# Editing a minibinder against a Nonomuraea CHAP domain-containing protein

The target is a CHAP domain-containing protein from Nonomuraea.

Target sequence: MTPEMQKFIELLESQLGYSEKASGYTKFGEWYGKNVEFDADYSGAPWCEMYLSWAAHKLGYEEWVGQFAWTVAHAKWFKEQDAWGKKPKPGAFVYYDWSGSNDLDNIDHVGIVTKVEGDKIFTIEGNIDGGVAKRKERDTGKVVGYGYPEQIKARLDEDAAREAAEAKKKAEEQASVPPGPGTDVGVLQMPDESLTGGSEATEETKEDTGSQRPHPRSEGSP

Starting binder: MKIITLKKFFKKYGEEEKAKELKELAKKYGLEAAIGEDNENGQLFILFYKKDENGEMTTIVKILKIPAEDAKNIEKVYEIIKEYIEEELQ

This is the structural model for those sequences.
């Protein structure tokens, strides 16, 4: 696991034992409805996804972890990014269907794998056993699949490194252009705005990712 | 949680007319309604949402838990959802 995933898991561990109120109220649902949806009241909703999204938001990891209220939507998001599979590993999100259908559209619960021992997985999960954040030891019989946040992170890091190398190469090419007599090449080849513009776009992209709602087709189609 | 239509939910109990009534009542407030089922914990939820011009769900406005003691009685479920529409949607 990456250091970032270790921090993510540690933040989730800090909330173990949190229990929803008798009304179904949770701080995770309230946070999500207020801050991600703005006009929604999700405080009484099932919160296994919003627990994970809350931790991702606190750490700024939305771009590779995701930000979702709904399990099917989040699982589809992993699959669309080629970060979905059948292999358990530490740092993977595990998706369950308690009916046992093995159908992605029937997923109804999520957790994060912290350890794998033989045919058992060890997890942290929200909204379990009457609405508690708990560790679980489970067999894989009800597992539909796994999402891999660290695969998405690795691709983002690789893309960023490639973009930085290309920008550096272009800057070096412009700096090497010989000037006419009396012209200073270093002054004429000041770095362009492409070297200064990336970080704000990244932040806007993270907020846009966090605004996604559950997909209507999976929820509205009986 | 699995989300199904009011019609599909109440049809399981032979009560499709109740689904019609609740659907029309929610429409008076400009909203659609659906049922969320959590069968592992025996829990039910009512979701209120908006549709876009193409009929697709866009925004879930409110999600309310139906108390676990009431979730097993279809008549109580109907009355609770009706009360939520009349008292909670503003």
């Amino acid at each position: 696991m990456t250091p970032e995933m270790q921090k993510f898991i540690e933040l989730l561990e800090s909330q173990l034992g949190y229990s929803e109120k008798a009304s179904g109220y949770t701080k995770f649902g309230e946070w999500y409805g207020k801050n991600v949806e703005f006009d929604a009241d999700y405080s009484g909703a099932p919160w296994c996804e919003m627990y994970l999204s809350w931790a991702a938001h606190k750490l700024g990891y939305e771009e590779w972890v995701g930000q979702f209220a709904w399990t099917v939507a989040h699982a589809k998001w992993f699959k669309e990014q080629d970060a979905w599979g059948k292999k358990p590993k530490p740092g993977a999100f595990v998706y369950y269907d308690w009916s046992g259908s093995n159908d992605l559209d029937n997923i109804d619960h999520v957790g994060i794998v912290t350890k794998v021992e033989g045919d058992k997985i060890f997890t942290i999960e929200g909204n379990i056993d009457g609405g508690v954040a708990k560790r679980k030891e489970r067999d894989t019989g009800k597992v539909v699949g796994y999402g891999y946040p660290e695969q998405i992170k690795a691709r983002l890091d690789e893309d960023a490194a490639r973009e930085a190398a290309e920008a550096k190469k272009k800057a070096e090419e412009q700096a090497s252009v010989p000037p006419g007599p009396g012209t200073d090449v270093g002054v004429l080849q000041m770095p362009d705005e492409s070297l200064t513009g990336g970080s704000e776009a990244t932040e806007e992209t993270k907020e846009d990712t966090g605004s996604q709602r559950p997909h209507p087709r999976s929820e509205g189609s009986p | 949680m699995k989300i199904i239509t009011l019609k599909k939910f109440f049809k399981k109990y032979g009560e499709e007319e109740k689904a019609k009534e609740l659907k029309e009542l929610a429409k008076k407030y400009g909203l659609e309604a659906a049922i969320g089922e959590d069968n592992e914990n025996g829990q039910l939820f009512i979701l209120f949402y908006k549709k876009d011009e193409n009929g697709e769900m866009t925004t879930i406005v409110k999600i309310l838990k139906i108390p676990a003691e009431d979730a097993k009685n279809i008549e109580k479920v109907y009355e609770i959802i009706k009360e939520y529409i009349e008292e909670e949607l503003q």

All structures and binding outcomes here are computed, and none has been checked by experiment.

## Strands 3 and 4 and the loop between them

Phe45Val is predicted to weaken binding. In the starting design, the first incumbent, this ring on binder strand 3 rests against target Ala45 and Pro46. The mutant yields no reliable pose, possibly because valine is too small to cover that nonpolar patch.

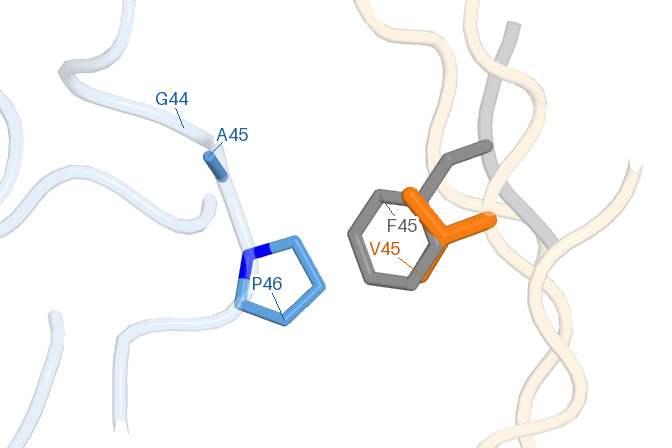
Phe45Val beside target Gly44, Ala45 and Pro46, with the old side chain gray, the new one orange and target residues blue. Throughout, dashed lines are the polar contacts of just the one model drawn; the discussion ignores those that don't recur across predictions.

Ile60Val is predicted to boost binding and becomes the incumbent. On strand 4, both side chains lie against target Tyr42 and Trp70, and the backbone hydrogen bond to Tyr42 persists. The unchanged contacts do not explain the gain.

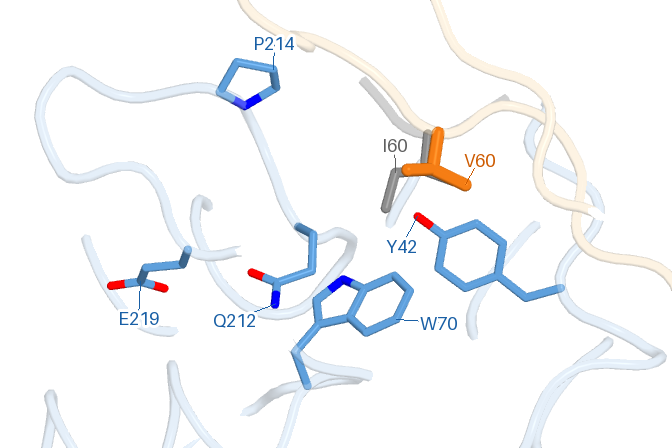
Ile60Val with target Tyr42 and Trp70.

For Val61His, the predicted effect is negative. Binder Val61 pairs backbone to backbone with target Asp41, whereas the mutant cannot be placed with confidence. Valine favors strand geometry, so it may support that pairing better than histidine.

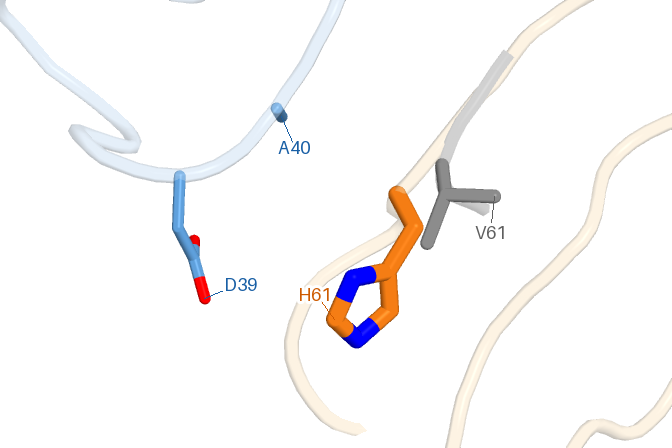
Val61His near target Asp39 and Ala40.

Glu56Lys is predicted to bind far worse. This binder loop residue has no lasting contact with the target, so the contacts cannot say why reversing its charge leaves the pose uncertain.

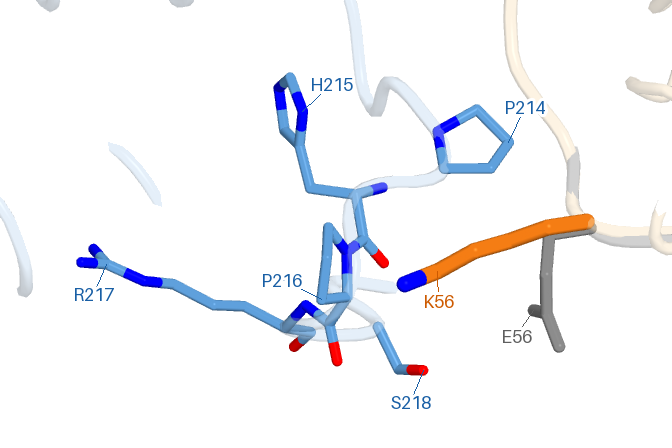
Glu56Lys, laid onto the earlier pose, near target Pro214 through Ser218.

Lys65Tyr is predicted to diminish binding sharply. The strand 4 lysine forms a salt bridge with target Glu20, which an uncharged tyrosine cannot replace. That may be why no dependable pose emerges.

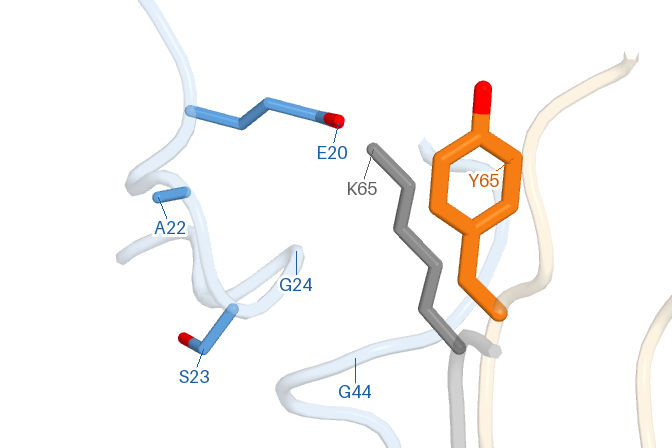
Lys65Tyr with target Glu20, Ala22, Ser23 and Gly24.

## The N-terminal region, the sheet and its loops

Ile3Glu + Leu47Phe is predicted to be strongly deleterious, and its pose is unresolved. Binder Ile3, on strand 1, only grazes target Ser221, while Leu47, on strand 3, meets target Trp70 in the starting design. Either the new charge or the larger ring could disturb the sheet, and their effects cannot be separated.

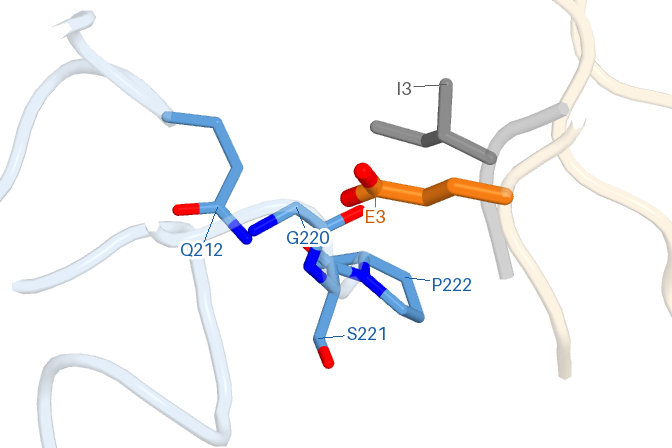
Ile3Glu, laid onto the earlier pose, near target Gly220, Ser221 and Pro222.

The predicted effect of Glu40Arg is strongly negative. The binder's loop glutamate leans on target Trp98, and with arginine the complex has no trustworthy pose. A longer, positively charged side chain may fit this site poorly.

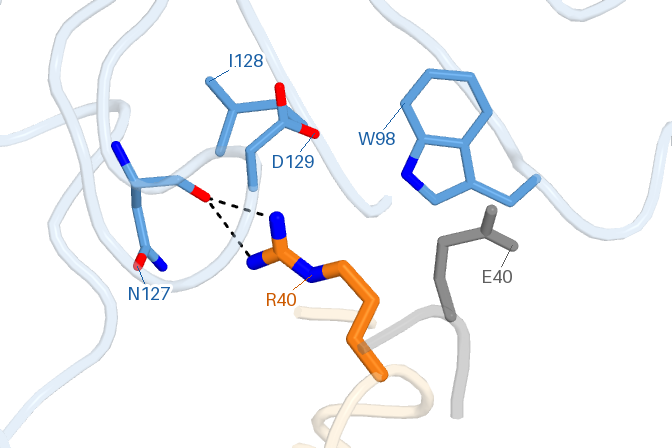
Glu40Arg with target Trp98, Asn127, Ile128 and Asp129.

Lys62Thr + Ile63Ala is predicted to weaken binding greatly. On strand 4, Lys62 forms a salt bridge with target Asp41, and Ile63 pairs with that residue's backbone while nestling against target Tyr42, Ala45 and Trp70. The mutant gives up both charge and nonpolar bulk, and either loss could account for its uncertain placement.

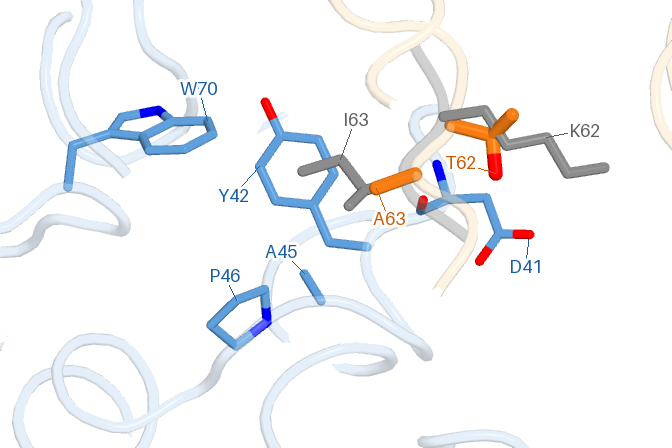
Lys62Thr + Ile63Ala, laid onto the earlier pose, with target Asp41, Tyr42, Ala45 and Trp70.

Lys2Asp is predicted to bind much worse, again without a convincing pose. The strand 1 lysine forms a salt bridge with target Asp97, and target Asp108 is close by. Aspartate would probably be repelled by this acidic patch.

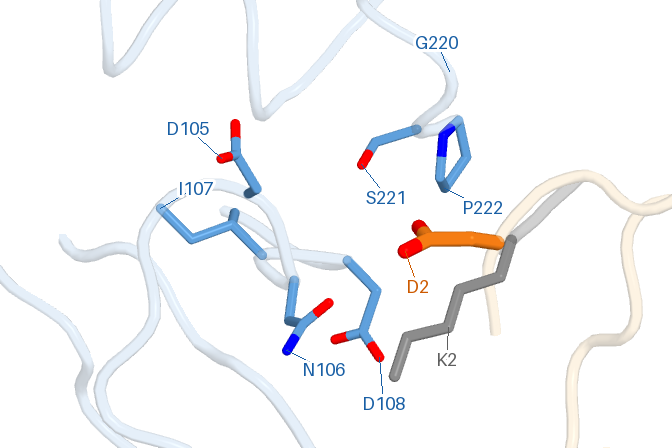
Lys2Asp, laid onto the earlier pose, near target Asp105, Asn106 and Asp108.

Lys8Glu + Met57Phe is predicted to be neutral and is not kept. Neither binder position, in helix 1 and a loop respectively, touches the target steadily before or after. The pose shifts and binder Lys2 loses its bridge to target Asp97, which suggests that this bridge alone is dispensable.

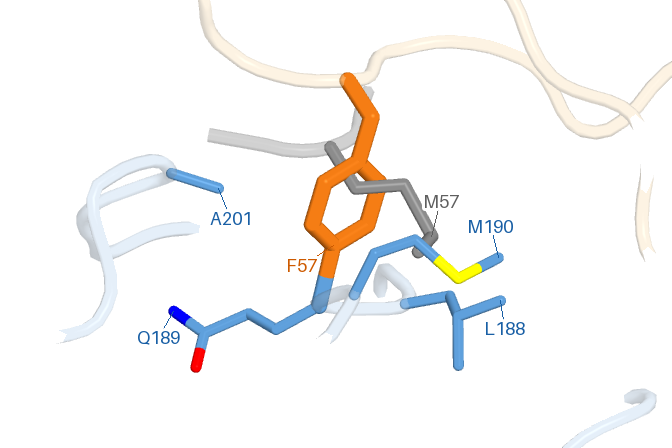
Met57Phe, with the old binder laid onto the new pose, near target Leu188, Gln189, Met190 and Ala201.

## Binder positions 43 and 59

Gln43Arg is predicted to strengthen binding and is carried forward. The strand 3 glutamine only brushes target Glu20, but arginine forms a salt bridge with it and a hydrogen bond to target Asn127. Its reach and charge appear well suited to this polar spot. Elsewhere, binder Glu40 settles against target Ile128, and binder Asn41 and Lys65 gain hydrogen bonds to the backbone of target Asp129 and Ala22, respectively.

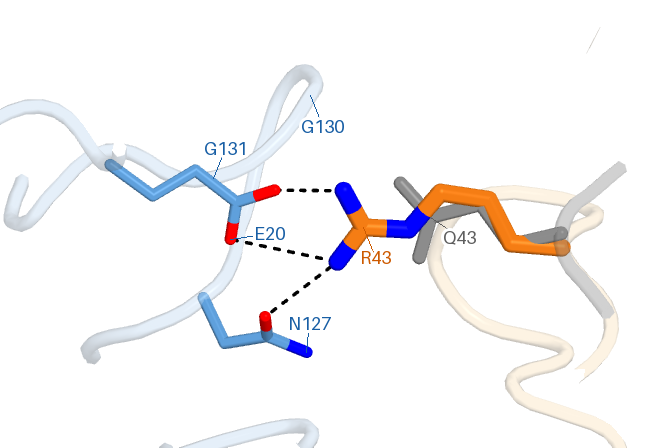
Gln43Arg with target Glu20, Asn127, Gly130 and Gly131.

Thr59Ala is predicted to be highly deleterious. The strand 4 threonine makes only glancing contact with target Arg213, too little to explain why the mutant has no reliable pose. Alanine's weaker preference for strands may contribute.

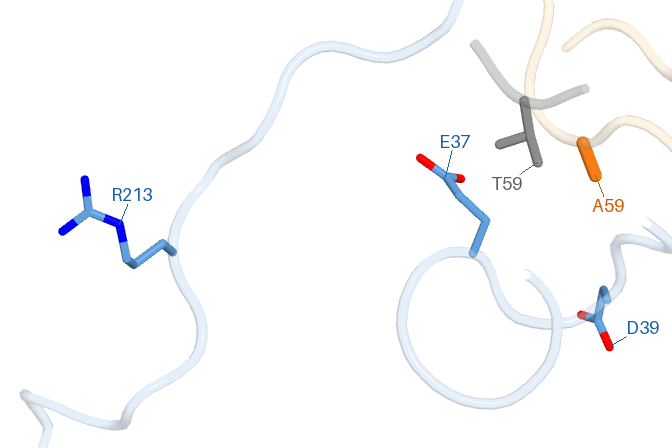
Thr59Ala near target Glu37, Asp39 and Arg213.

For Thr59Lys, the predicted effect is positive, and this mutant takes over as the incumbent. Where threonine skims target Arg213, lysine hydrogen-bonds to the backbone of target Glu37 and Phe38. Its long side chain presumably delivers a donor to carbonyls that neither threonine nor alanine can reach. Binder Met1 also gains a backbone hydrogen bond to target Ser221.

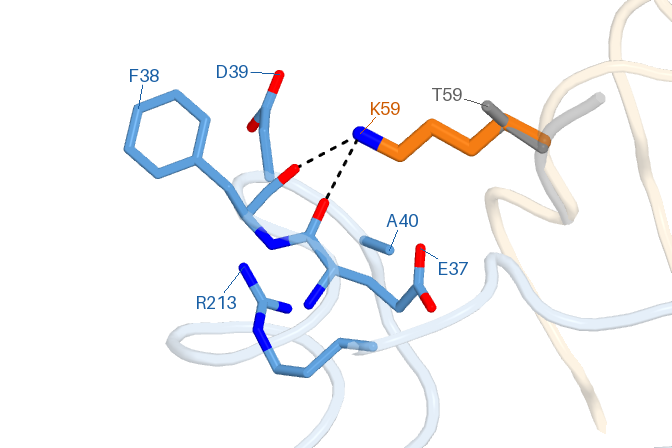
Thr59Lys with target Glu37, Phe38, Asp39 and Arg213.

## Strand 3 and the loop facing target Trp98

Phe45Val, now on an incumbent carrying Val60, Arg43 and Lys59, is predicted to diminish binding greatly. Valine still touches target Pro46 but no longer reaches target Ala45. Binder Asp38 and Lys65 pick up packing against target Pro46 and Gly24, respectively, while the hydrogen bonds from binder Met1 to target Ser221 and from Lys65 to target Ala22 disappear. Both tests of this edit suggest that the position needs the ring's bulk.

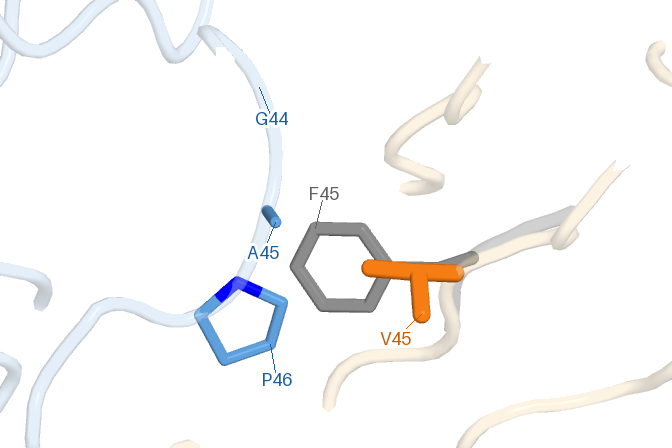
Phe45Val beside target Gly44, Ala45 and Pro46.

Glu40Asn is predicted to leave binding about the same, so the incumbent stays. The binder's glutamate hydrogen-bonds to target Trp98, packs against target Trp98, His109 and Ile128, and forms a salt bridge with target Arg138, but sits near the like charge of target Asp129. Asparagine sheds both the bridge and the repulsion. It hydrogen-bonds to target Trp98, His109 and the Asn127 backbone, and retains packing only on His109.

As the pose shifts, binder Asp38 meets target Pro46, and binder Asn41 trades target Asp129 for Asn127 and Gly130. Binder Phe45 slips off target Ala45, and binder Met1 lets go of target Ser221. Gains and losses seem to cancel.

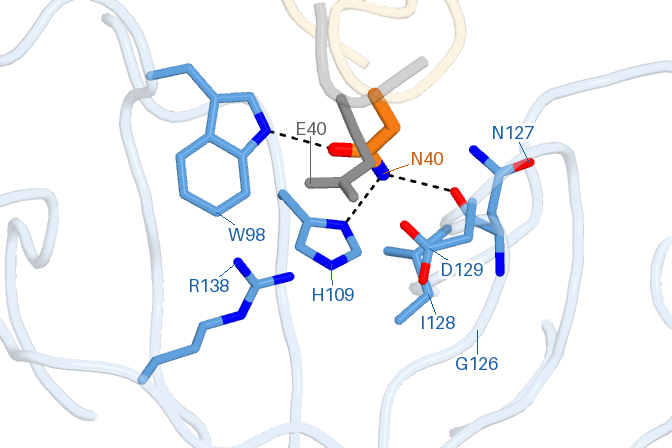
Glu40Asn with target Trp98, His109, Asn127, Ile128, Asp129 and Arg138.

Glu40Asn + Leu47Ile is predicted to bind better and replaces the incumbent. Binder Asn40 makes the same hydrogen bonds as in the single mutant, but now keeps the packing on target Ile128. The pose shifts, bringing binder Asn41 against target Gly130 and breaking the backbone hydrogen bonds from binder Met1 to target Ser221 and from binder Val60 to target Tyr42.

Since Glu40Asn alone is predicted to be neutral, Leu47Ile makes the difference, at least alongside Asn40. Neither leucine nor isoleucine at 47 holds a steady target contact here, so the effect is probably indirect, perhaps through the packing of strand 3.

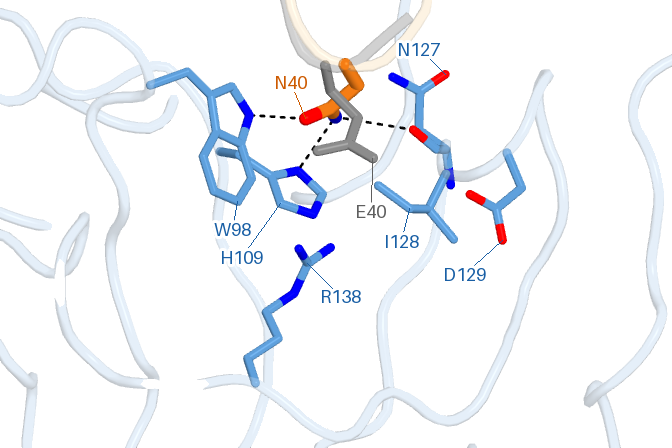
Glu40Asn in the double mutant, with target Trp98, His109, Asn127 and Ile128.

## What this target wants

The best design carries Glu40Asn + Gln43Arg + Leu47Ile + Thr59Lys + Ile60Val. It is predicted to bind far better than the starting design, with a confidently modelled interface.

Final binder: MKIITLKKFFKKYGEEEKAKELKELAKKYGLEAAIGEDNNNGRLFIIFYKKDENGEMTKVVKILKIPAEDAKNIEKVYEIIKEYIEEELQ

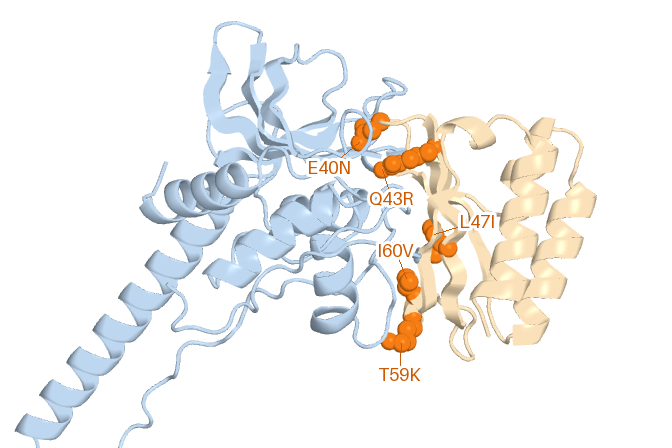
The final complex, with the target pale blue, the binder pale orange and side chains that differ from the start as orange spheres.

The predictions favor a binder whose strand 4 pairs with the backbone of target Asp41 through Val61 and Ile63. Nonpolar side chains at binder positions 45, 60 and 63 cover target Tyr42, Ala45 and Pro46, with phenylalanine preferred at 45 and valine at 60.

Around this center, they favor long, basic side chains on the binder: Lys2 at target Asp97 and Asp108, Arg43 and Lys65 at target Glu20, and Lys59 at the backbone of target Glu37 and Phe38. In the binder's loop, compact polar Asn40, when accompanied by Ile47, suits target Trp98 and His109, while neighboring Asn41 bonds to the backbone of target Asn127, Asp129 and Gly130.

The predictions argue against an acid at binder position 2, arginine at 40, valine at 45, alanine at 59, histidine at 61, tyrosine at 65, and shortening 62 and 63 together. Positions with little or no target contact also need care, since both Glu56Lys and Thr59Ala carry large predicted costs.